# Side-chain substitutions in a minibinder against a VapC family toxin

The starting design is an 83-residue minibinder that meets its target, a VapC family toxin of a type II toxin-antitoxin system from Nostocaceae, through one strand and two helices. All complexes described here are modeled, and the binding outcomes are predictions drawn from them, not measurements.

Target sequence: MAVYFLDSSALVKRYVAEIGSAWVVSLFDPTLKNHVFIAAITSVEITAAISRRFRGGSISSTDATTVYYQLRNDIQSEYQVLEITDSIINSGMALAEKYGLRGYDAVQYSCW

Starting design: DLEEQIEEAIDEAMDEMEEALDDDDDDDGDYALVLVLEYDENGNPRISVAPFHKSKSSSVSKHHLFLRFILLLALAVEYLRNQ

In silico complex, binder last:
Amino acid sequence: MAVYFLDSSALVKRYVAEIGSAWVVSLFDPTLKNHVFIAAITSVEITAAISRRFRGGSISSTDATTVYYQLRNDIQSEYQVLEITDSIINSGMALAEKYGLRGYDAVQYSCW
Amino acid sequence: DLEEQIEEAIDEAMDEMEEALDDDDDDDGDYALVLVLEYDENGNPRISVAPFHKSKSSSVSKHHLFLRFILLLALAVEYLRNQ
């Protein structure tokens, strides 16, 4: 038993067959009793990702509808959904400050 | 204690992510981002980055992938603090 945190790019693989889907699906084997956590916004991101695949012709409208239904069921019954609280935001800001200071020095602010 | 253990887990996860980002791979798609939280024999938390697989749903800069990683890491840290 392990605890997993997935973003939308990972979790979408459970619903749309692509490279990596078999590994992602394996996390949900009920005999493993893994706990899967997602942020509340991830549900919106996955829905948008499925819709992009439908509009791009990779899946049919019927398949998209089936996946939306399955996603809603899984959100209610299987995933541990975390709200983005002020505490999580403050933790993220502190982490970004400590580890991520290099991204802004030349390109983003030197337009003028 | 717990905060020191969490800080060590963060440093390990960050090292793994930095190694993954150094992979300048031109293959199709984006990376799937998964964090794994486990406890060692002594009860110390470990955060690792699970195997990546390319995503066909998007492409992303290293900066954007880093921001996604920071969010997942913040979620894992808050989980550990609320045990």
């Amino acid at each position: 038993m392990a605890v997993y945190f997935l973003d939308s790019s990972a979790l979408v693989k459970r619903y749309v067959a692509e490279i990596g889907s078999a590994w992602v699906v394996s996390l949900f084997d009920p005999t493993l009793k893994n706990h899967v956590f997602i942020a509340a916004i991830t549900s919106v991101e996955i829905t948008a990702a499925i819709s992009r695949r439908f509009r791009g012709g990779s899946i049919s409208s019927t398949d998209a509808t089936t996946v939306y239904y399955q996603l809603r069921n899984d959100i209610q019954s299987e995933y541990q959904v975390l709200e983005i609280t002020d505490s999580i935001i403050n933790s993220g800001m502190a982490l970004a400050e400590k580890y991520g200071l290099r991204g802004y020095d030349a390109v983003q602010y030197s337009c003028w | 204690d717990l905060e020191e253990q969490i800080e060590e887990a963060i440093d390990e996860a960050m090292d793994e992510m930095e190694e993954a980002l150094d992979d300048d791979d031109d293959d199709d798609g984006d990376y799937a981002l998964v964090l794994v939280l486990e406890y060692d024999e002594n009860g110390n938390p470990r955060i690792s980055v699970a195997p990546f697989h390319k995503s066909k749903s998007s492409s992303v800069s290293k900066h954007h992938l880093f921001l996604r990683f920071i969010l997942l890491l913040a979620l894992a840290v808050e989980y550990l603090r609320n045990q």

Binder Leu33, Leu35 and Leu37 form backbone hydrogen bonds with target Asp7, Phe5 and Val3, respectively. The binder's second helix covers target Phe5, Ile88 and Leu95, while its first helix lies against target Lys98 and Tyr99. Each variant is built on, and compared with, the best design so far, called the template.

## 1. L33R, V34L and E78A

In the template, Leu33 pairs with the backbone of target Asp7, Val34 rests on target Tyr4, Leu6 and Trp23, and Glu78 hydrogen-bonds to target Ser87 and Ser91. Evaluation of the modeled variant suggests much poorer binding.

Arg33 loses the pairing, Leu34 shifts to target Leu6, Ala10 and Leu27, and Ala78 cannot bond to either serine. Binder Arg81 also releases target Ser91. The combined disturbance of strand and helix probably accounts for the decline.

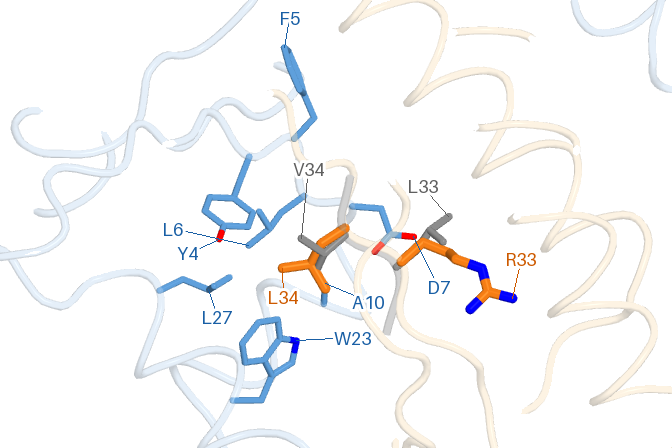
V34L and L33R near target Tyr4, Leu6, Asp7 and Trp23, with old side chains in gray, new ones in orange and target residues in blue. These views use one predicted model apiece and draw its polar contacts as dashes; the discussion ignores those that don't recur across predictions.

## 2. D30T, S57E and S58L

Among these binder loop residues, Asp30 grazes target Ser9, Ser57 grazes target Ser9, Arg52 and Arg53, and Ser58 has no consistent partner. The substitutions seem not to matter for predicted binding.

Glu57 forms a salt bridge with target Arg53, and Leu58 meets target Ser8, Val12 and Ala49. These gains may be offset by the approach of Glu57 to the like-charged target Glu18.

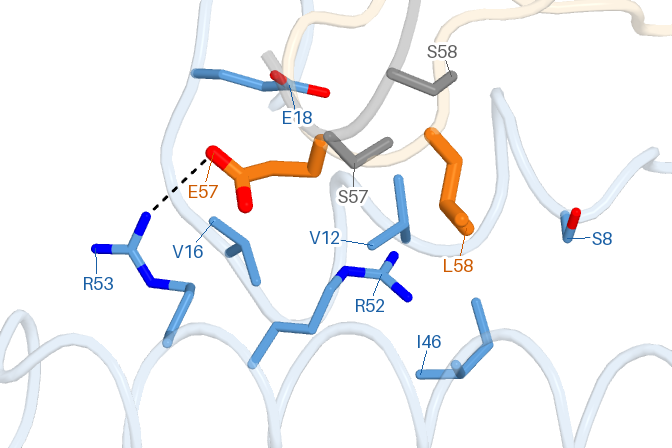
S57E and S58L with target Ser8, Val12, Glu18 and Arg53.

## 3. L37I and P51V

Binder Leu37 lies against target Val3 and Phe5, and binder Pro51 against target Trp23. Incorporating both substitutions is expected to leave affinity about the same.

Ile37 retains the backbone bond to target Val3 and the side-chain contact with Phe5. Val51 leaves target Trp23, but binder Phe52 now touches that ring and may compensate.

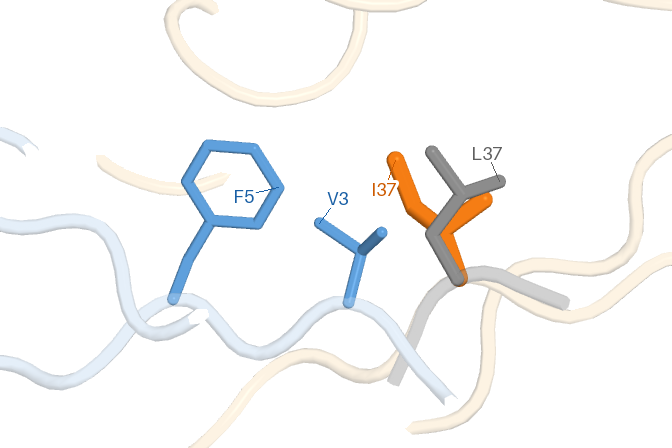
L37I beside target Val3 and Phe5.

## 4. A32V, L37I and R68K

Binder Ala32 contacts target Ala10 and Lys13, Leu37 contacts target Val3 and Phe5, and Arg68 bonds to target Asp7 and Ser9. The variant shows essentially unchanged binding in the model.

Val32 keeps both partners, Ile37 stays on target Phe5, and Lys68 forms salt bridges with target Asp7 and Glu45. Either basic side chain apparently suits this acidic patch.

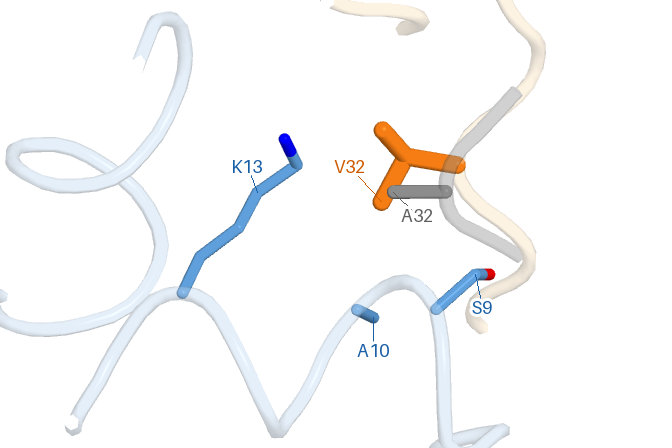
A32V beside target Ser9, Ala10 and Lys13.

## 5. L33F, L71K and E78D

Binder Leu33 pairs with target Asp7, Leu71 skims target Ile84 and Ile88, and Glu78 bonds to target Ser87 and Ser91. In the modeled complex, this combination is affinity-neutral.

Phe33 preserves the pairing, and the shorter Asp78 still bonds to target Ser87. Lys71 makes no lasting contact, which probably costs little because the leucine was peripheral.

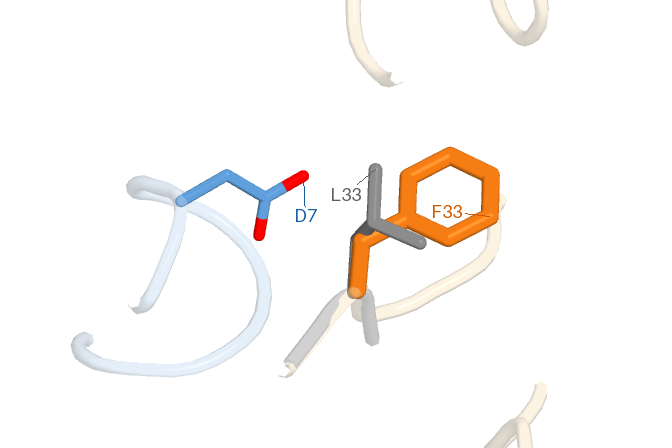
L33F beside target Asp7.

## 6. M14Q and L35M

Binder Met14 rests on target Tyr99, and Leu35 pairs with the backbone of target Phe5. Predicted binding by this variant falls far behind that of the template.

Both contacts persist, although binder Leu37 separates from target Phe5 and Leu75 from target Ala39. Polar glutamine may suit the aromatic surface less well than methionine, but the contacts do not explain so large a decline.

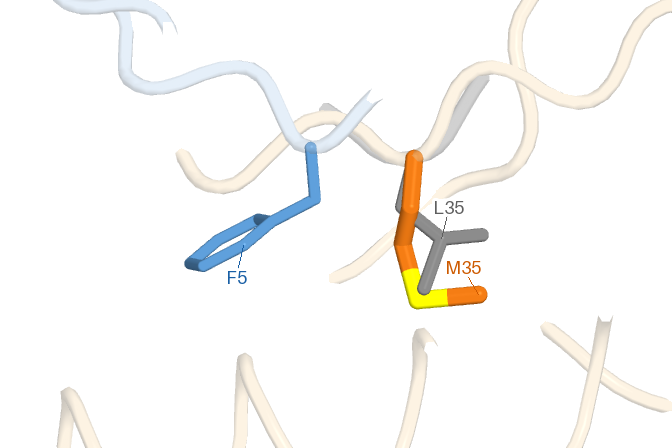
L35M beside target Phe5.

## 7. L37R and R81D

The template's Leu37 sits on target Val3 and Phe5, while its Arg81 hydrogen-bonds to target Ser91. Assessment of the pair predicts far poorer binding.

The variant cannot be placed reliably on the target, so its contacts are unknown. A charged arginine is plausibly a poor match for the hydrophobic Val3 and Phe5, though the charge reversal at binder position 81 may contribute.

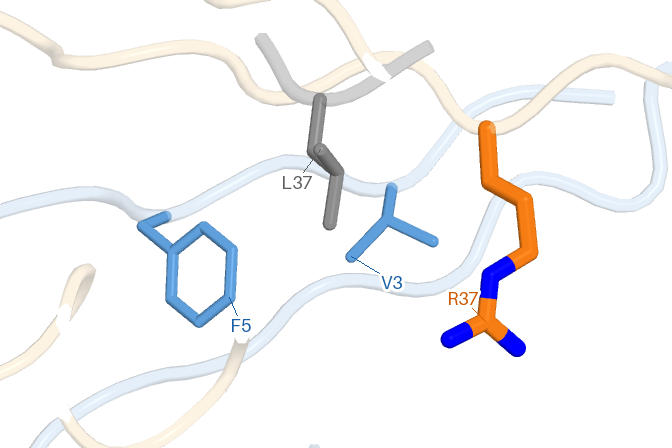
L37R near target Val3 and Phe5, with the variant superimposed on the template's pose.

## 8. L37K, A50Q and A76S

Binder Leu37 and Ala76 both touch target Phe5, Leu37 also touches target Val3, and Ala50 touches target Trp23. These substitutions seem to hurt predicted binding severely.

No dependable binding arrangement emerges. All three put polar groups against nonpolar surfaces, and the second large loss with a basic residue at binder position 37 suggests that this site needs a hydrophobic side chain.

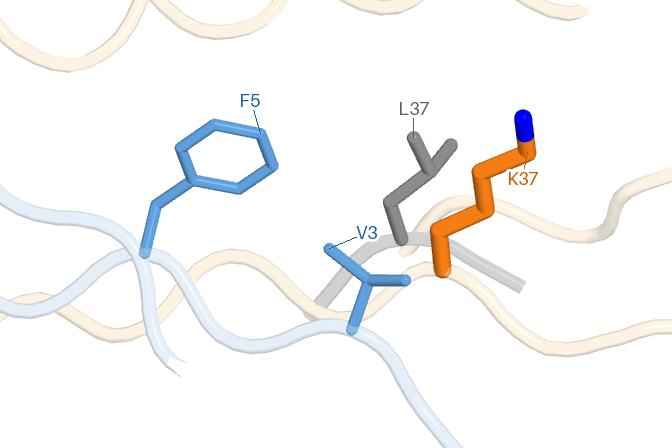
L37K with target Val3 and Phe5.

## 9. A20L and L33F

Binder Ala20 has no regular target partner, whereas Leu33 pairs with target Asp7. Incorporating the two substitutions is not expected to alter affinity appreciably.

Leu20 remains clear of the target, and Phe33 only brushes target Asp7 and Ala10. Phenylalanine has now been tolerated with and without the backbone bond, so that bond alone appears dispensable.

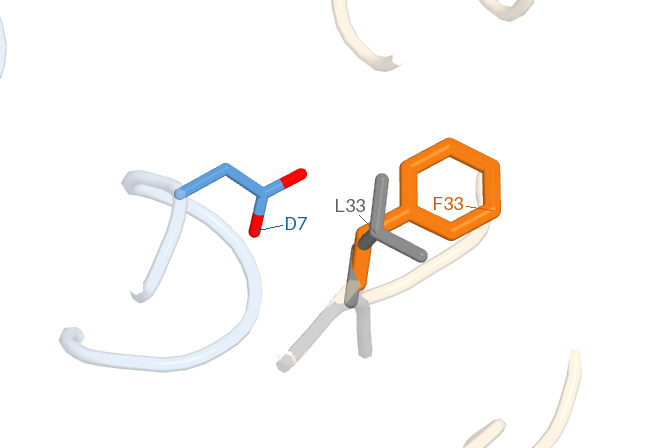
L33F near target Asp7.

## 10. Y31G, L33K and S55Q

Binder Tyr31 grazes target Ser9, Leu33 pairs with target Asp7, and Ser55 lightly touches target Ser9, Lys13, Glu18 and Arg53. The variant shows reduced binding in the model.

Lys33 keeps the pairing, but binder Ala32, Pro51 and His53 lose contact with target Lys13, Trp23 and Gly20, respectively. Glycine may loosen the loop. Alternatively, since arginine also accompanied a decline, binder position 33 may disfavor positive charge.

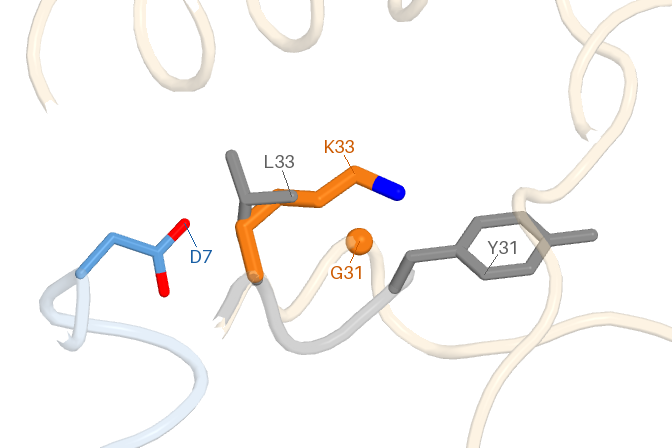
L33K and Y31G near target Asp7.

## 11. L37V and L75M

Binder Leu37 contacts target Val3 and Phe5, and Leu75 sits among target Phe5, Ala39, Leu82 and Ile88. This pair is predicted to enhance affinity, and the variant becomes the template.

Met75 keeps all of the leucine's partners and adds target Ile38, perhaps because its flexible, unbranched chain fits the pocket more closely. Val37, well suited to a strand, retains the backbone bond and the contact with target Phe5. Their separate contributions are unresolved.

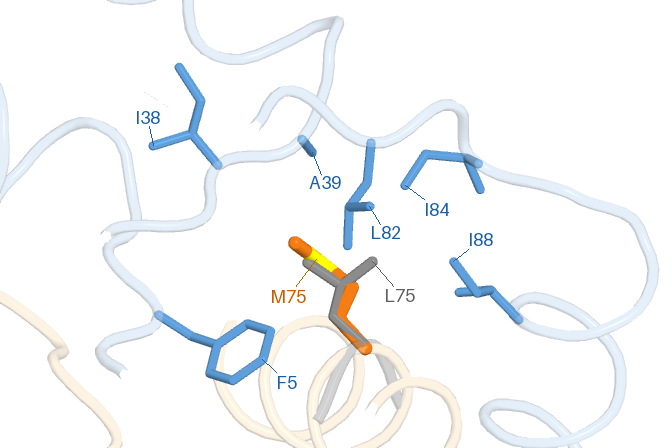
L75M among target Phe5, Ile38, Ala39, Leu82 and Ile88.

## 12. A76K and E78T

Binder Ala76 faces target Phe5, and Glu78 bonds to target Ser87 and Ser91. Computed binding by the variant trails that of the new template by a wide margin.

Modeling yields no trustworthy placement. Lysine probably brings too much bulk and charge to the space beside target Phe5, while threonine may weaken the binder's helix and fall short of the serines.

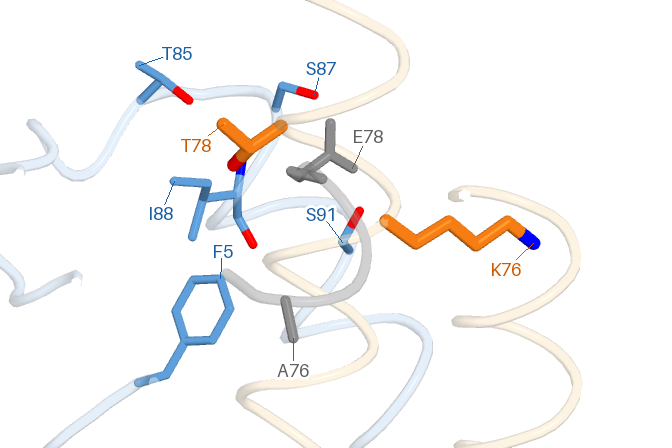
E78T and A76K near target Phe5, Ser87, Ile88 and Ser91, with the variant overlaid on the template's pose.

## 13. Y31W and L35M

Binder Tyr31 skims target Asp7 and Ser9, and Leu35 pairs with target Phe5. Evaluation of the model suggests little change in binding.

Trp31 remains marginal, and Met35 keeps the backbone bond. This tolerance points toward M14Q as the liability in variant 6, although the template and the accompanying substitution both differ.

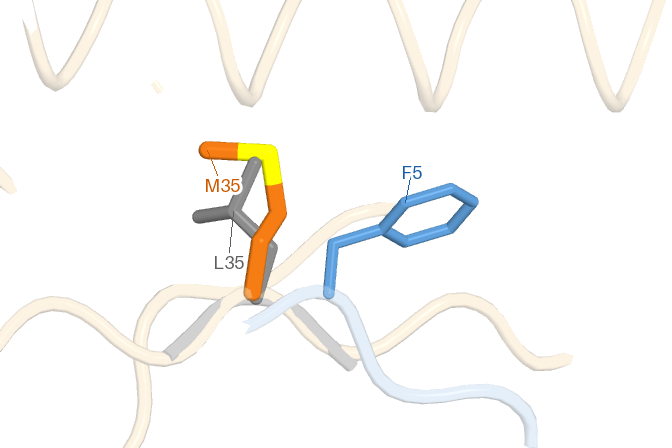
L35M next to target Phe5.

## 14. A50L and H63W

Binder Ala50 touches target Trp23, while His63 has no persistent partner. The pair seems to make little difference to predicted binding.

Leu50 stays on target Trp23, and Trp63 reaches target Trp112. Binder Phe52 replaces Pro51 against Trp23, and His53 leaves target Gly20, so gains and losses may cancel.

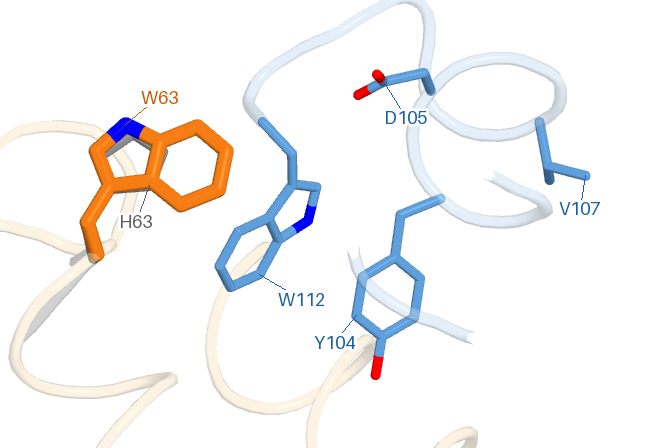
H63W with target Tyr104, Val107 and Trp112.

## 15. F66Y, L72N and Y79W

Binder Phe66 lies on target Tyr99, Gly100 and Tyr104, Leu72 on target Phe5, Leu6 and Asp7, and Tyr79 on target Val3, Phe5 and Phe37. Incorporating these substitutions is expected to reduce affinity.

Tyr66 gains a hydrogen bond to the backbone of target Tyr99, and Trp79 retains its partners. Asn72, however, makes only glancing contact, and binder Met75 loses target Ile38. Weaker hydrophobic packing around target Phe5 is the likeliest cause.

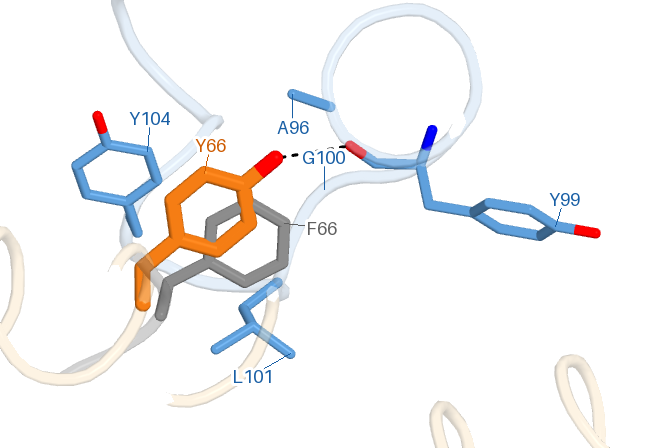
F66Y with target Tyr99, Gly100 and Tyr104.

## 16. I10V, V36K and F52L

Binder Ile10 contacts target Leu95 and Tyr99, Val36 contacts target Tyr4, and Phe52 has no stable partner. The variant shows improved predicted binding and becomes the template.

Lys36 lies along target Ala2 and Tyr4, probably using its aliphatic stem. Val10 keeps only target Tyr99, and Leu52 stays unengaged. Elsewhere, binder Asp11 gains a salt bridge with target Lys98, Val37 meets target Val3, and Lys54 bonds to target Lys13, while Leu73 leaves target Leu95. The benefit may come from these distributed adjustments and cannot be assigned to one substitution.

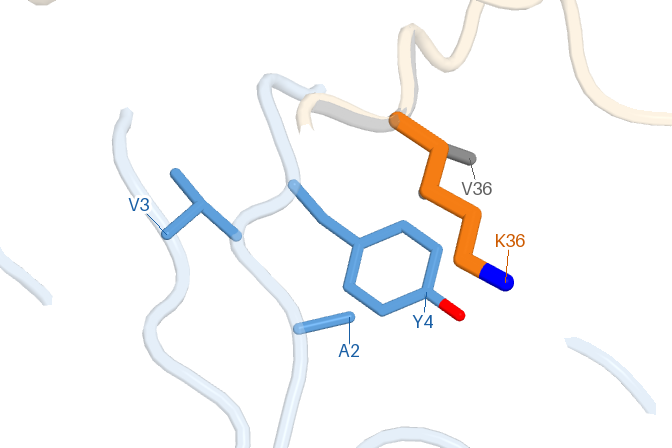
V36K beside target Ala2, Val3 and Tyr4.

## The final design and what the target favors

Variant 16 is the best design overall, carrying I10V, V36K, L37V, F52L and L75M. Its interface is modeled with confidence, and it is predicted to bind better than the starting design.

Final design: DLEEQIEEAVDEAMDEMEEALDDDDDDDGDYALVLKVEYDENGNPRISVAPLHKSKSSSVSKHHLFLRFILLLAMAVEYLRNQ

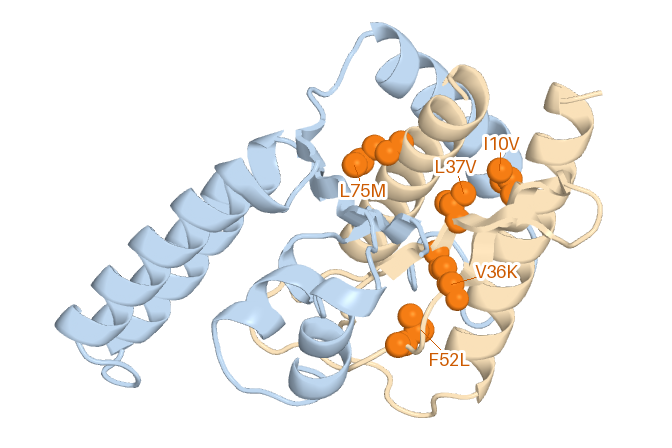
The final complex, with the target in pale blue, the binder in pale orange and side chains that differ from the start as orange spheres.

The predictions favor a binder that pairs a strand with target Val3 to Asp7 and surrounds target Phe5 with nonpolar side chains. On the binder, this means an aliphatic residue at position 37, leucine at 72, methionine at 75, a small alanine at 76 and an aromatic residue at 79. The best models also keep Met14 and Phe66 against target Tyr99 and Trp112.

Polar contacts border this core. The models favor a basic residue at binder position 68 for target Asp7, an acidic one at 78 for target Ser87 and Ser91, and acidic residues on the first helix for target Lys98 and Arg102. Lysine is accommodated at binder position 36, whereas added loop contacts bring no evident gain.

Because substitutions were tested in groups, the cautions are inferences. The predictions argue most strongly against positive charge at binder position 37 and polar or charged residues at 76, and more tentatively against polar residues at 14 and 72, basic residues at 33 and loss of the acid at 78.